The only aromatic residue in this binding site is a phenylalanine, set in a loop amid a surface of methionines, leucines, isoleucines and prolines. It belongs to a Trm112 family protein from Candidatus Nitrosotenuis sp., here the target of a nanobody. All structures and outcomes below are computed predictions, and none comes from an assay.

Target: MNKKMMDMLVCPIDKHFPLELIEIKSKQDIVMEGALFCVKCARFYPIIEEIPIMLPDELRDKKQDMDFLKNNKNTLPQKIIKDAKPWHL

Starting nanobody: QVQLQESGGGLVQPGGSLTLSCAASGYIDSNNYRGWFRQAPGKENEGVAAIAEITGRTTYADSVKGRFTISRDNAKDTVYLRMNSLKPEDTAIYYCASIGGIWIGMSIDDYWGQGTQVTVSS

This is the structural model for those sequences.
């Protein structure tokens, strides 16, 4: 994901702007792995292989999302790891 | 900026098949998914299936897994929902949508089609 997109992206659920960006792996302006977080509804959206997974809860892959959280629990904020929607650790 | 046009809805018997089409024109955010929501009478909208605009990765709601297939054409202008083994519970208005980021100053309604009715009845 190009970081410049942060100026245009809103939460797909509640239209909140701005989203919070958490970078796990980046090269220059490109986030390769990370998360987007909506402070209004407390949802997180993984960024995997440069693509933000900005899907409603019923279209999310729970196993993939839980694995993402487990693999990154030491780098992601506790508000995501312990408290985020649609699920957390 | 995006314009979405659904087609292919209709009346079908239980166990039958339909294919829905969603043609897109105008700007499509490459970080978005294109997909399908449905609304049955007296129920909230639910997500059905989506395909990533860049990667073509697909995802499905549990209620349709193994029965529905989302795909797109080579030009990436049209997304299809092939619905097999249809049940009365699949009766709904099906909406195509651009799912993900919404630009500041745009309405969520600008990212949705008008809907197409699917009715599954004996």
């Amino acid at each position: 994901m190009n970081k410049k997109m942060m100026d245009m992206l809103v939460c797909p659920i509640d239209k909140h702007f701005p989203l919070e960006l958490i970078e796990i792996k980046s090269k220059q302006d490109i986030v390769m792995e990370g998360a987007l977080f909506c402070v209004k509804c407390a949802r997180f959206y993984p960024i995997i292989e440069e693509i933000p997974i900005m899907l409603p809860d019923e279209l999310r892959d729970k196993k993939q999302d839980m694995d993402f959280l487990k693999n990154n629990k030491n780098t992601l904020p506790q508000k995501i790891i312990k408290d985020a929607k649609p699920w957390h650790l | 900026q995006v314009q979405l046009q659904e087609s292919g809805g209709g009346l079908v018997q239980p166990g039958g098949s339909l294919t829905l089409s969603c043609a897109a024109s105008g700007y499509i955010d490459s970080n978005n998914y294109r997909g399908w929501f449905r609304q049955a009478p007296g129920k909230e909208n639910e997500g059905v299936a989506a395909i990533a605009e860049i990667t073509g990765r697909t995802t499905y709601a549990d209620s349709v897994k193994g029965r529905f297939t989302i795909s797109r054409d080579n030009a990436k202008d049209t997304v299809y929902l092939r619905m097999n083994s249809l049940k009365p519970e699949d009766t709904a208005i099906y909406y195509c949508a651009s799912i993900g980021g919404i630009w500041i100053g745009m309405s969520i309604d600008d990212y949705w089609g008008q809907g197409t009715q699917v009715t599954v009845s004996s």

Numbering runs sequentially along each chain, not by an antibody scheme. Substitutions are always in the nanobody, and each design is built on and compared with the incumbent, the best so far.

## Design 1: positions 31, 57 and 104

Asparagine 31 to serine, arginine 57 to serine and isoleucine 104 to leucine alter all three CDR loops. The original side chains rest on target Pro52, hydrogen-bond to Gln64 and lie against Phe17, respectively. The design comes out behind in the prediction, with no reliable pose to apportion blame.

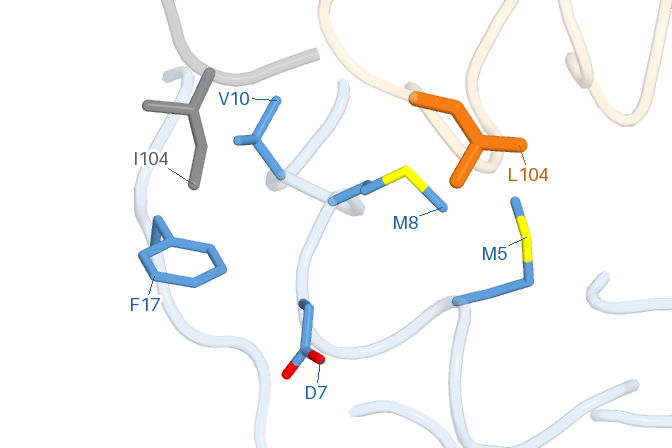
Isoleucine 104 to leucine, overlaid on the incumbent's pose near target Met8, Val10 and Phe17, with the old side chain gray, the new orange and the target blue. These views use one predicted model apiece and draw its polar contacts as dashes; the text goes by what most predictions agree on, which may be fewer bonds.

## Design 2: position 31

Asparagine 31 to aspartate puts a charge on the CDR1 residue touching target Pro52. By the model, binding is less likely. The pose is uncertain, but a carboxylate may be unwelcome near a hydrophobic patch and the target's Glu50.

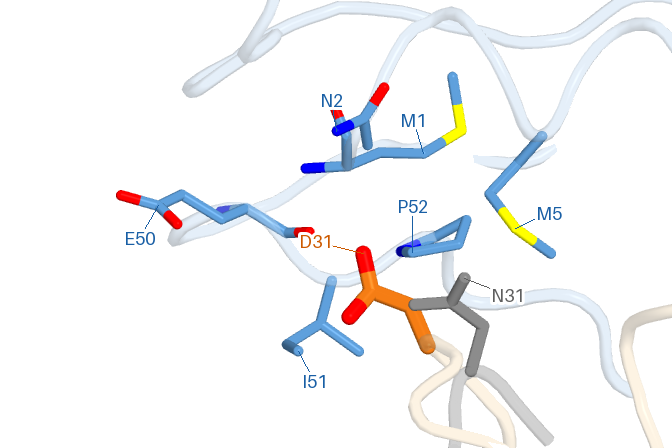
Asparagine 31 to aspartate, with target Glu50, Ile51 and Pro52.

## Design 3: position 33

Tyrosine 33 to tryptophan enlarges a CDR1 ring that leans on target Leu55. This comes out ahead in the prediction and becomes the incumbent. The indole keeps Leu55, reaches Ile53 and hydrogen-bonds to the Pro52 backbone, so it probably helps by pairing a broader nonpolar face with a well-placed donor.

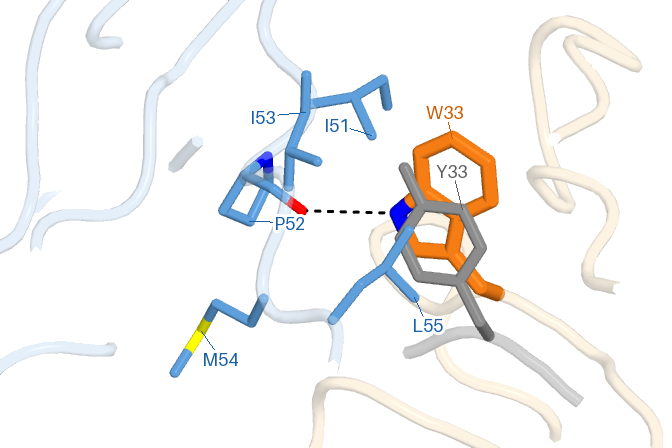
Tyrosine 33 to tryptophan, with target Pro52, Ile53 and Leu55.

## Design 4: positions 57, 59 and 101

The substitutions are arginine 57 to phenylalanine, threonine 59 to glutamate and glycine 101 to aspartate. Arg57 bonds to target Gln64, Thr59 touches Leu59 and hydrogen-bonds to its backbone, and Gly101 grazes Leu9. The design falls far behind in the prediction. No dependable pose emerges, though placing acids beside leucines is plausibly costly.

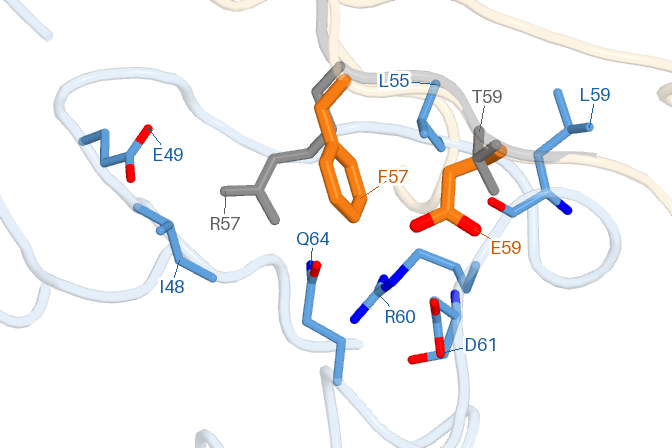
Arginine 57 to phenylalanine and threonine 59 to glutamate, overlaid on the incumbent's pose near target Leu59 and Gln64.

## Design 5: positions 31, 100 and 101

Asparagine 31 to threonine accompanies glycine 100 to asparagine and glycine 101 to asparagine. Asn31 lies against target Met5 and Pro52; both glycines skim Leu9, and Gly100 also Met54. The model rates binding less likely and settles on no pose. The new amides may suit this greasy surface poorly.

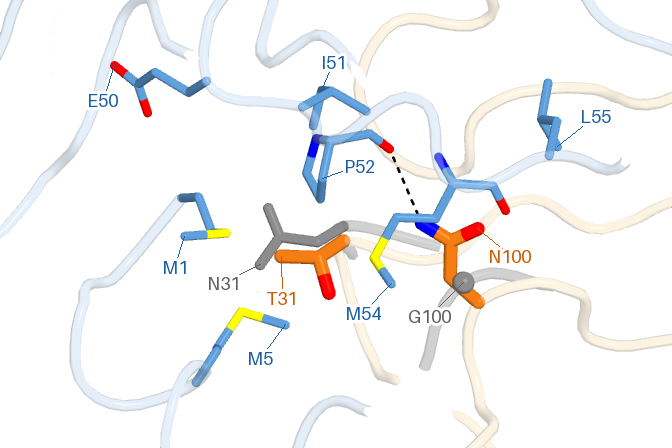
Asparagine 31 to threonine and glycine 100 to asparagine, with target Met5, Pro52 and Met54.

## Design 6: positions 57 and 104

Arginine 57 to tyrosine replaces the partner of target Gln64. Isoleucine 104 to arginine changes a residue that covers Met8, Val10 and Phe17 and pairs backbones with Met8. Together they come out behind in the prediction. Without a trustworthy pose, their effects cannot be separated.

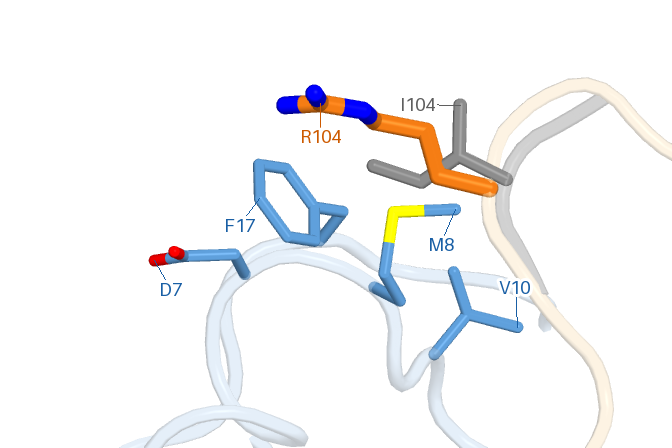
Isoleucine 104 to arginine, with target Met8, Val10 and Phe17.

## Design 7: positions 101, 103 and 109

CDR3 takes glycine 101 to leucine, tryptophan 103 to leucine and aspartate 109 to histidine. Gly101 only brushes target Leu9, Trp103 lies on Met5 and Met8, and Asp109 has no lasting contact. The design is far more likely to bind, by the model, and all three substitutions are carried forward.

Leu101 now packs against target Leu9, Leu103 retains Met8, and His109 has no steady partner. The nanobody's Arg57 loses its Gln64 bond. Filling the space beside Leu9 is an attractive explanation, but no substitution is isolated.

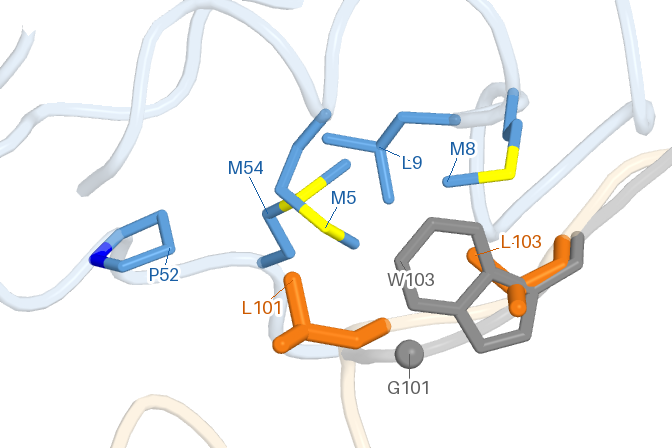
Tryptophan 103 to leucine and glycine 101 to leucine, with target Met5, Met8 and Leu9.

## Design 8: position 101

Leucine 101 to tyrosine sets a ring where the nanobody meets target Leu9. The prediction puts it far behind. Tyrosine keeps Leu9 and adds Met5, but the nanobody's Ile104 loses Val10, suggesting that the bulk unseats the neighboring loop.

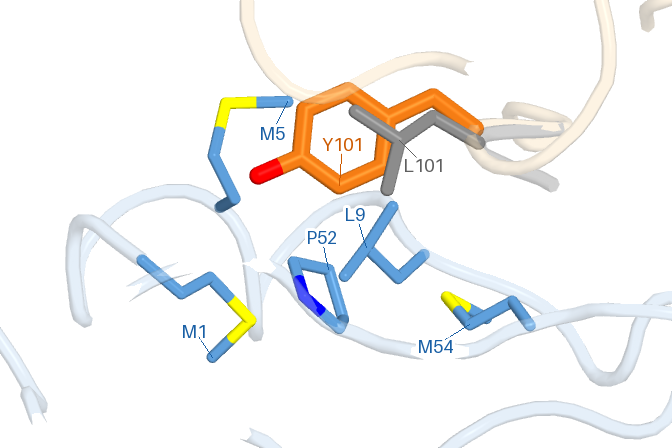
Leucine 101 to tyrosine, with target Met5 and Leu9.

## Design 9: position 59

Threonine 59 to tryptophan removes the small CDR2 side chain that touches target Leu59 and bonds to its backbone. Binding becomes much less likely, by the model. The pose is unresolved; presumably an indole neither fits nor replaces the hydroxyl.

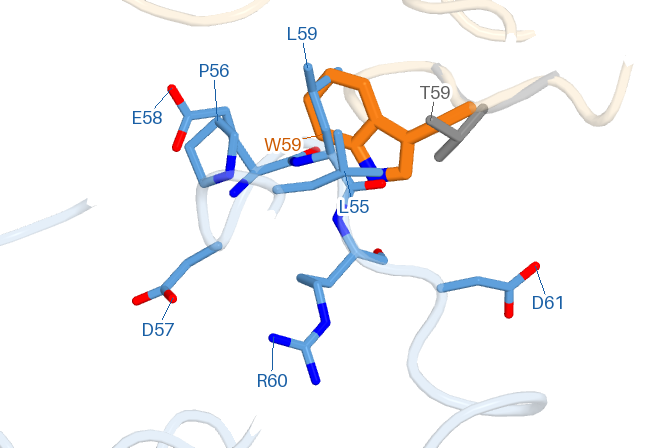
Threonine 59 to tryptophan, overlaid on the incumbent's pose near target Leu55 and Leu59.

## Design 10: position 57

Arginine 57 to asparagine shortens a residue that now forms a salt bridge with target Glu49. The design comes out about level in the prediction, and the incumbent stays. Asparagine finds no steady partner, so the bridge seems to contribute little.

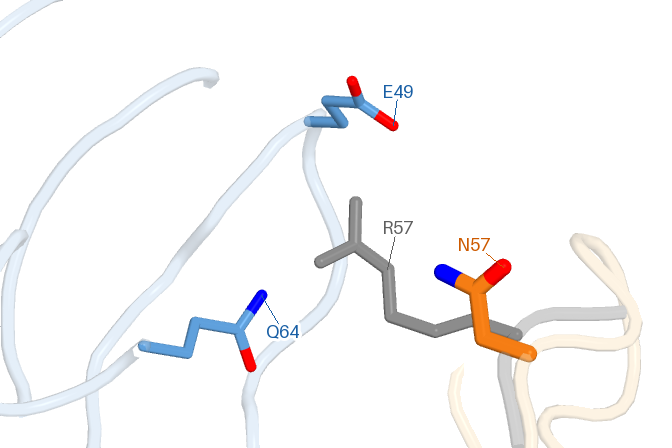
Arginine 57 to asparagine, with target Glu49 and Gln64.

## Design 11: position 100

Glycine 100 to proline stiffens CDR3 where it lightly touches target Pro12 and Met54. It comes out far behind in the prediction. Proline presses on Met54 and the nanobody's Arg57 regains Gln64, but Ile104 loses Val10. The loop may need glycine's small size or backbone freedom.

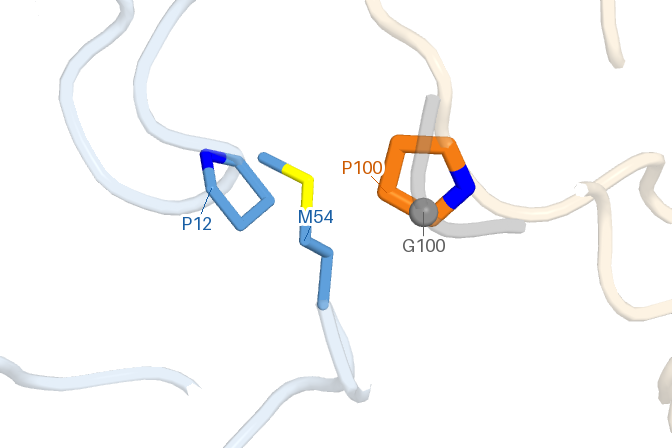
Glycine 100 to proline, with target Pro12 and Met54.

## Design 12: positions 54, 100 and 103

Isoleucine 54 to tyrosine, glycine 100 to arginine and leucine 103 to asparagine come together. Ile54 rests on target Ile51, Gly100 skims Pro12 and Met54, and Leu103 meets Met8. By the model, this design is far less likely to bind. It has no credible pose, and either crowding or lost nonpolar contact could be responsible.

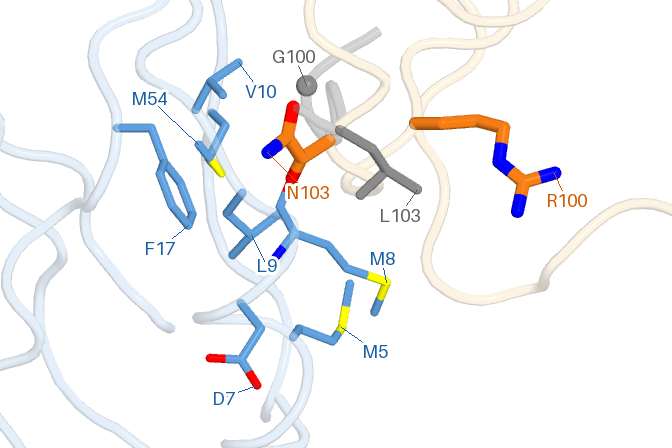
Leucine 103 to asparagine and glycine 100 to arginine, with target Met8, Leu9 and Met54.

## Design 13: position 31

Asparagine 31 to serine trims a residue now lying against target Ile51. The predicted standing is essentially unchanged, and asparagine is retained. Serine touches Pro52 instead, suggesting that either small neutral side chain serves.

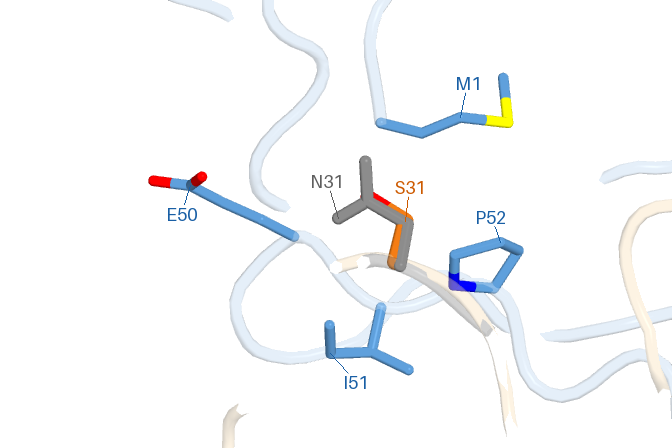
Asparagine 31 to serine, with target Ile51 and Pro52.

## Design 14: positions 50, 59 and 102

This design combines alanine 50 to histidine, threonine 59 to serine and isoleucine 102 to valine. Ala50 grazes target Leu55 and Leu59, Thr59 holds Leu59, and Ile102 covers Val10 and Pro12 while pairing backbones with Val10. The prediction leaves it far behind, with no firm pose. Histidine may crowd the leucines, while the other substitutions each sacrifice a packing carbon.

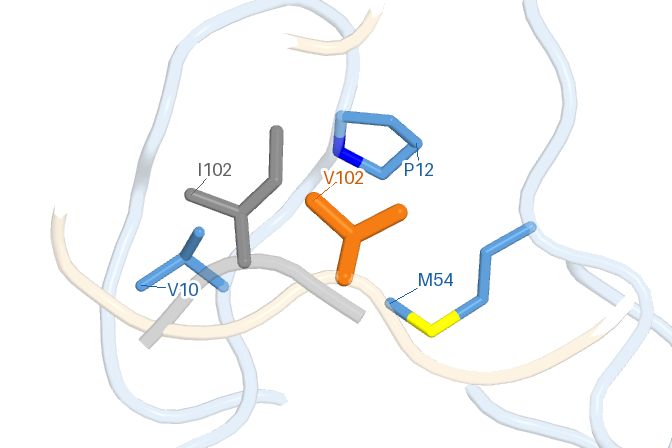
Isoleucine 102 to valine, with target Val10, Pro12 and Met54.

## Design 15: positions 54, 100 and 104

Isoleucine 54 to glycine joins glycine 100 to proline and isoleucine 104 to lysine. The old residues meet target Ile51, skim Pro12 and Met54, and cover Met8, Val10 and Phe17, respectively. Binding is much less likely, by the model.

Gly54 has no steady contact, Pro100 meets target Leu9 and Met54, and Lys104 keeps Met8 and Phe17 but not Val10. The nanobody's Leu101 loses Leu9, and Ile102 loses Pro12 and its Val10 backbone bond. Proline, unfavorable alone, may again be distorting CDR3.

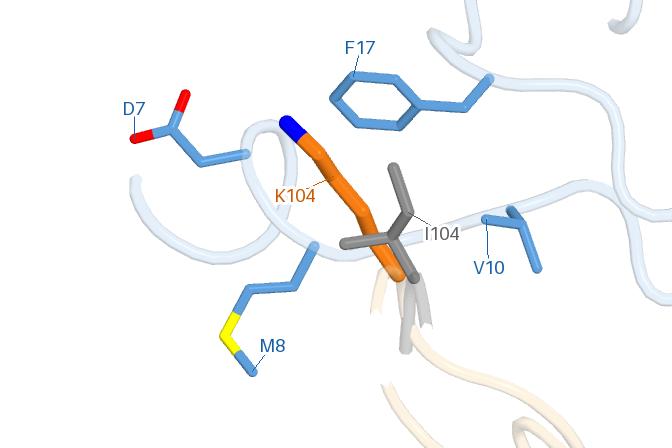
Isoleucine 104 to lysine, with target Met8, Val10 and Phe17.

## Design 16: positions 103 and 104

Leucine 103 to methionine and isoleucine 104 to arginine alter neighbors that share target Met8, with Ile104 also on Val10 and Phe17. The pair comes out ahead in the prediction and forms the new incumbent.

Met103 reaches target Leu9 as well as Met8. Arg104 preserves isoleucine's packing and backbone bond, presumably packing through its aliphatic stem, and the nanobody's Arg57 trades Glu49 for Gln64. Methionine's reach may help, but credit cannot be divided.

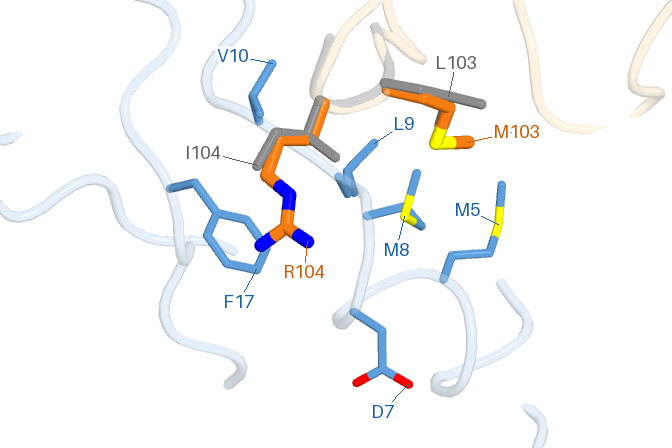
Isoleucine 104 to arginine and leucine 103 to methionine, with target Met8, Leu9, Val10 and Phe17.

## Design 17: position 57

Arginine 57 to tyrosine, now alone, replaces a side chain that lies along target Gln64 and hydrogen-bonds to it. The model finds it less likely to bind. Tyrosine bonds to Asp61 instead. Since asparagine was tolerated earlier, a rigid ring may be the difficulty, which could also account for design 6.

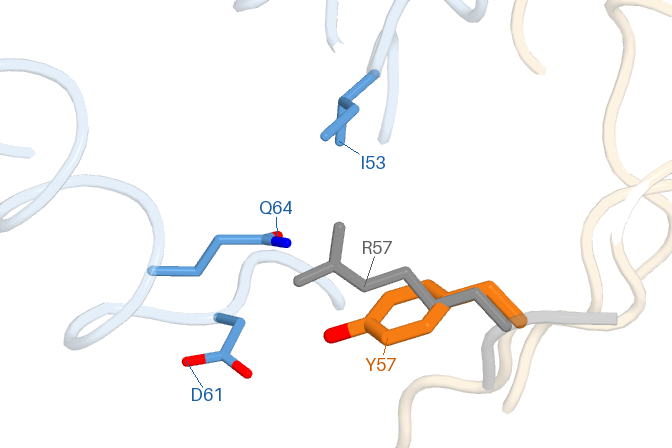
Arginine 57 to tyrosine, with target Asp61 and Gln64.

## What the target asks of a binder

Design 16 is the overall best, far ahead of the start in the prediction and with a confidently modelled interface. It carries Trp33, Leu101, Met103, Arg104 and His109.

Final nanobody: QVQLQESGGGLVQPGGSLTLSCAASGYIDSNNWRGWFRQAPGKENEGVAAIAEITGRTTYADSVKGRFTISRDNAKDTVYLRMNSLKPEDTAIYYCASIGLIMRGMSIHDYWGQGTQVTVSS

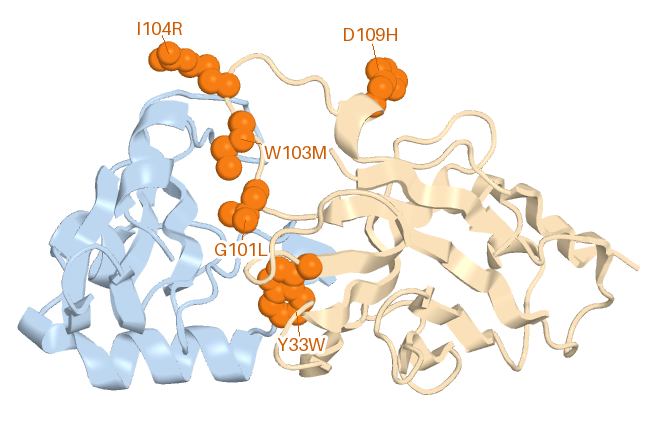
The final complex, with the target pale blue, the nanobody pale orange and side chains that differ from the start as orange spheres.

The predictions favor a CDR3 that pairs backbones with target Met8 and Val10 and covers the surrounding hydrophobic surface. That means leucine at 101 against Met5 and Leu9, isoleucine at 102 against Val10 and Pro12, methionine at 103 against Met8 and Leu9, and a side chain at 104 with enough aliphatic length to cover Val10 and Phe17.

On the target's stretch from Ile51 to Leu59, they favor tryptophan at nanobody position 33 and threonine at 59, each combining packing with a hydrogen bond to target backbone. Ile54, Ile99 and the framework's Phe37 add nonpolar contacts, while Gly47 bonds to target Glu58. Position 31 accepts asparagine or serine, and 57 arginine or asparagine.

The predictions disfavor aspartate at 31, aromatic rings at 57, 59 or 101, and replacing Gly100, especially with proline. A new contact appears to be worth little if CDR3 loses its hold on target Val10 to make it.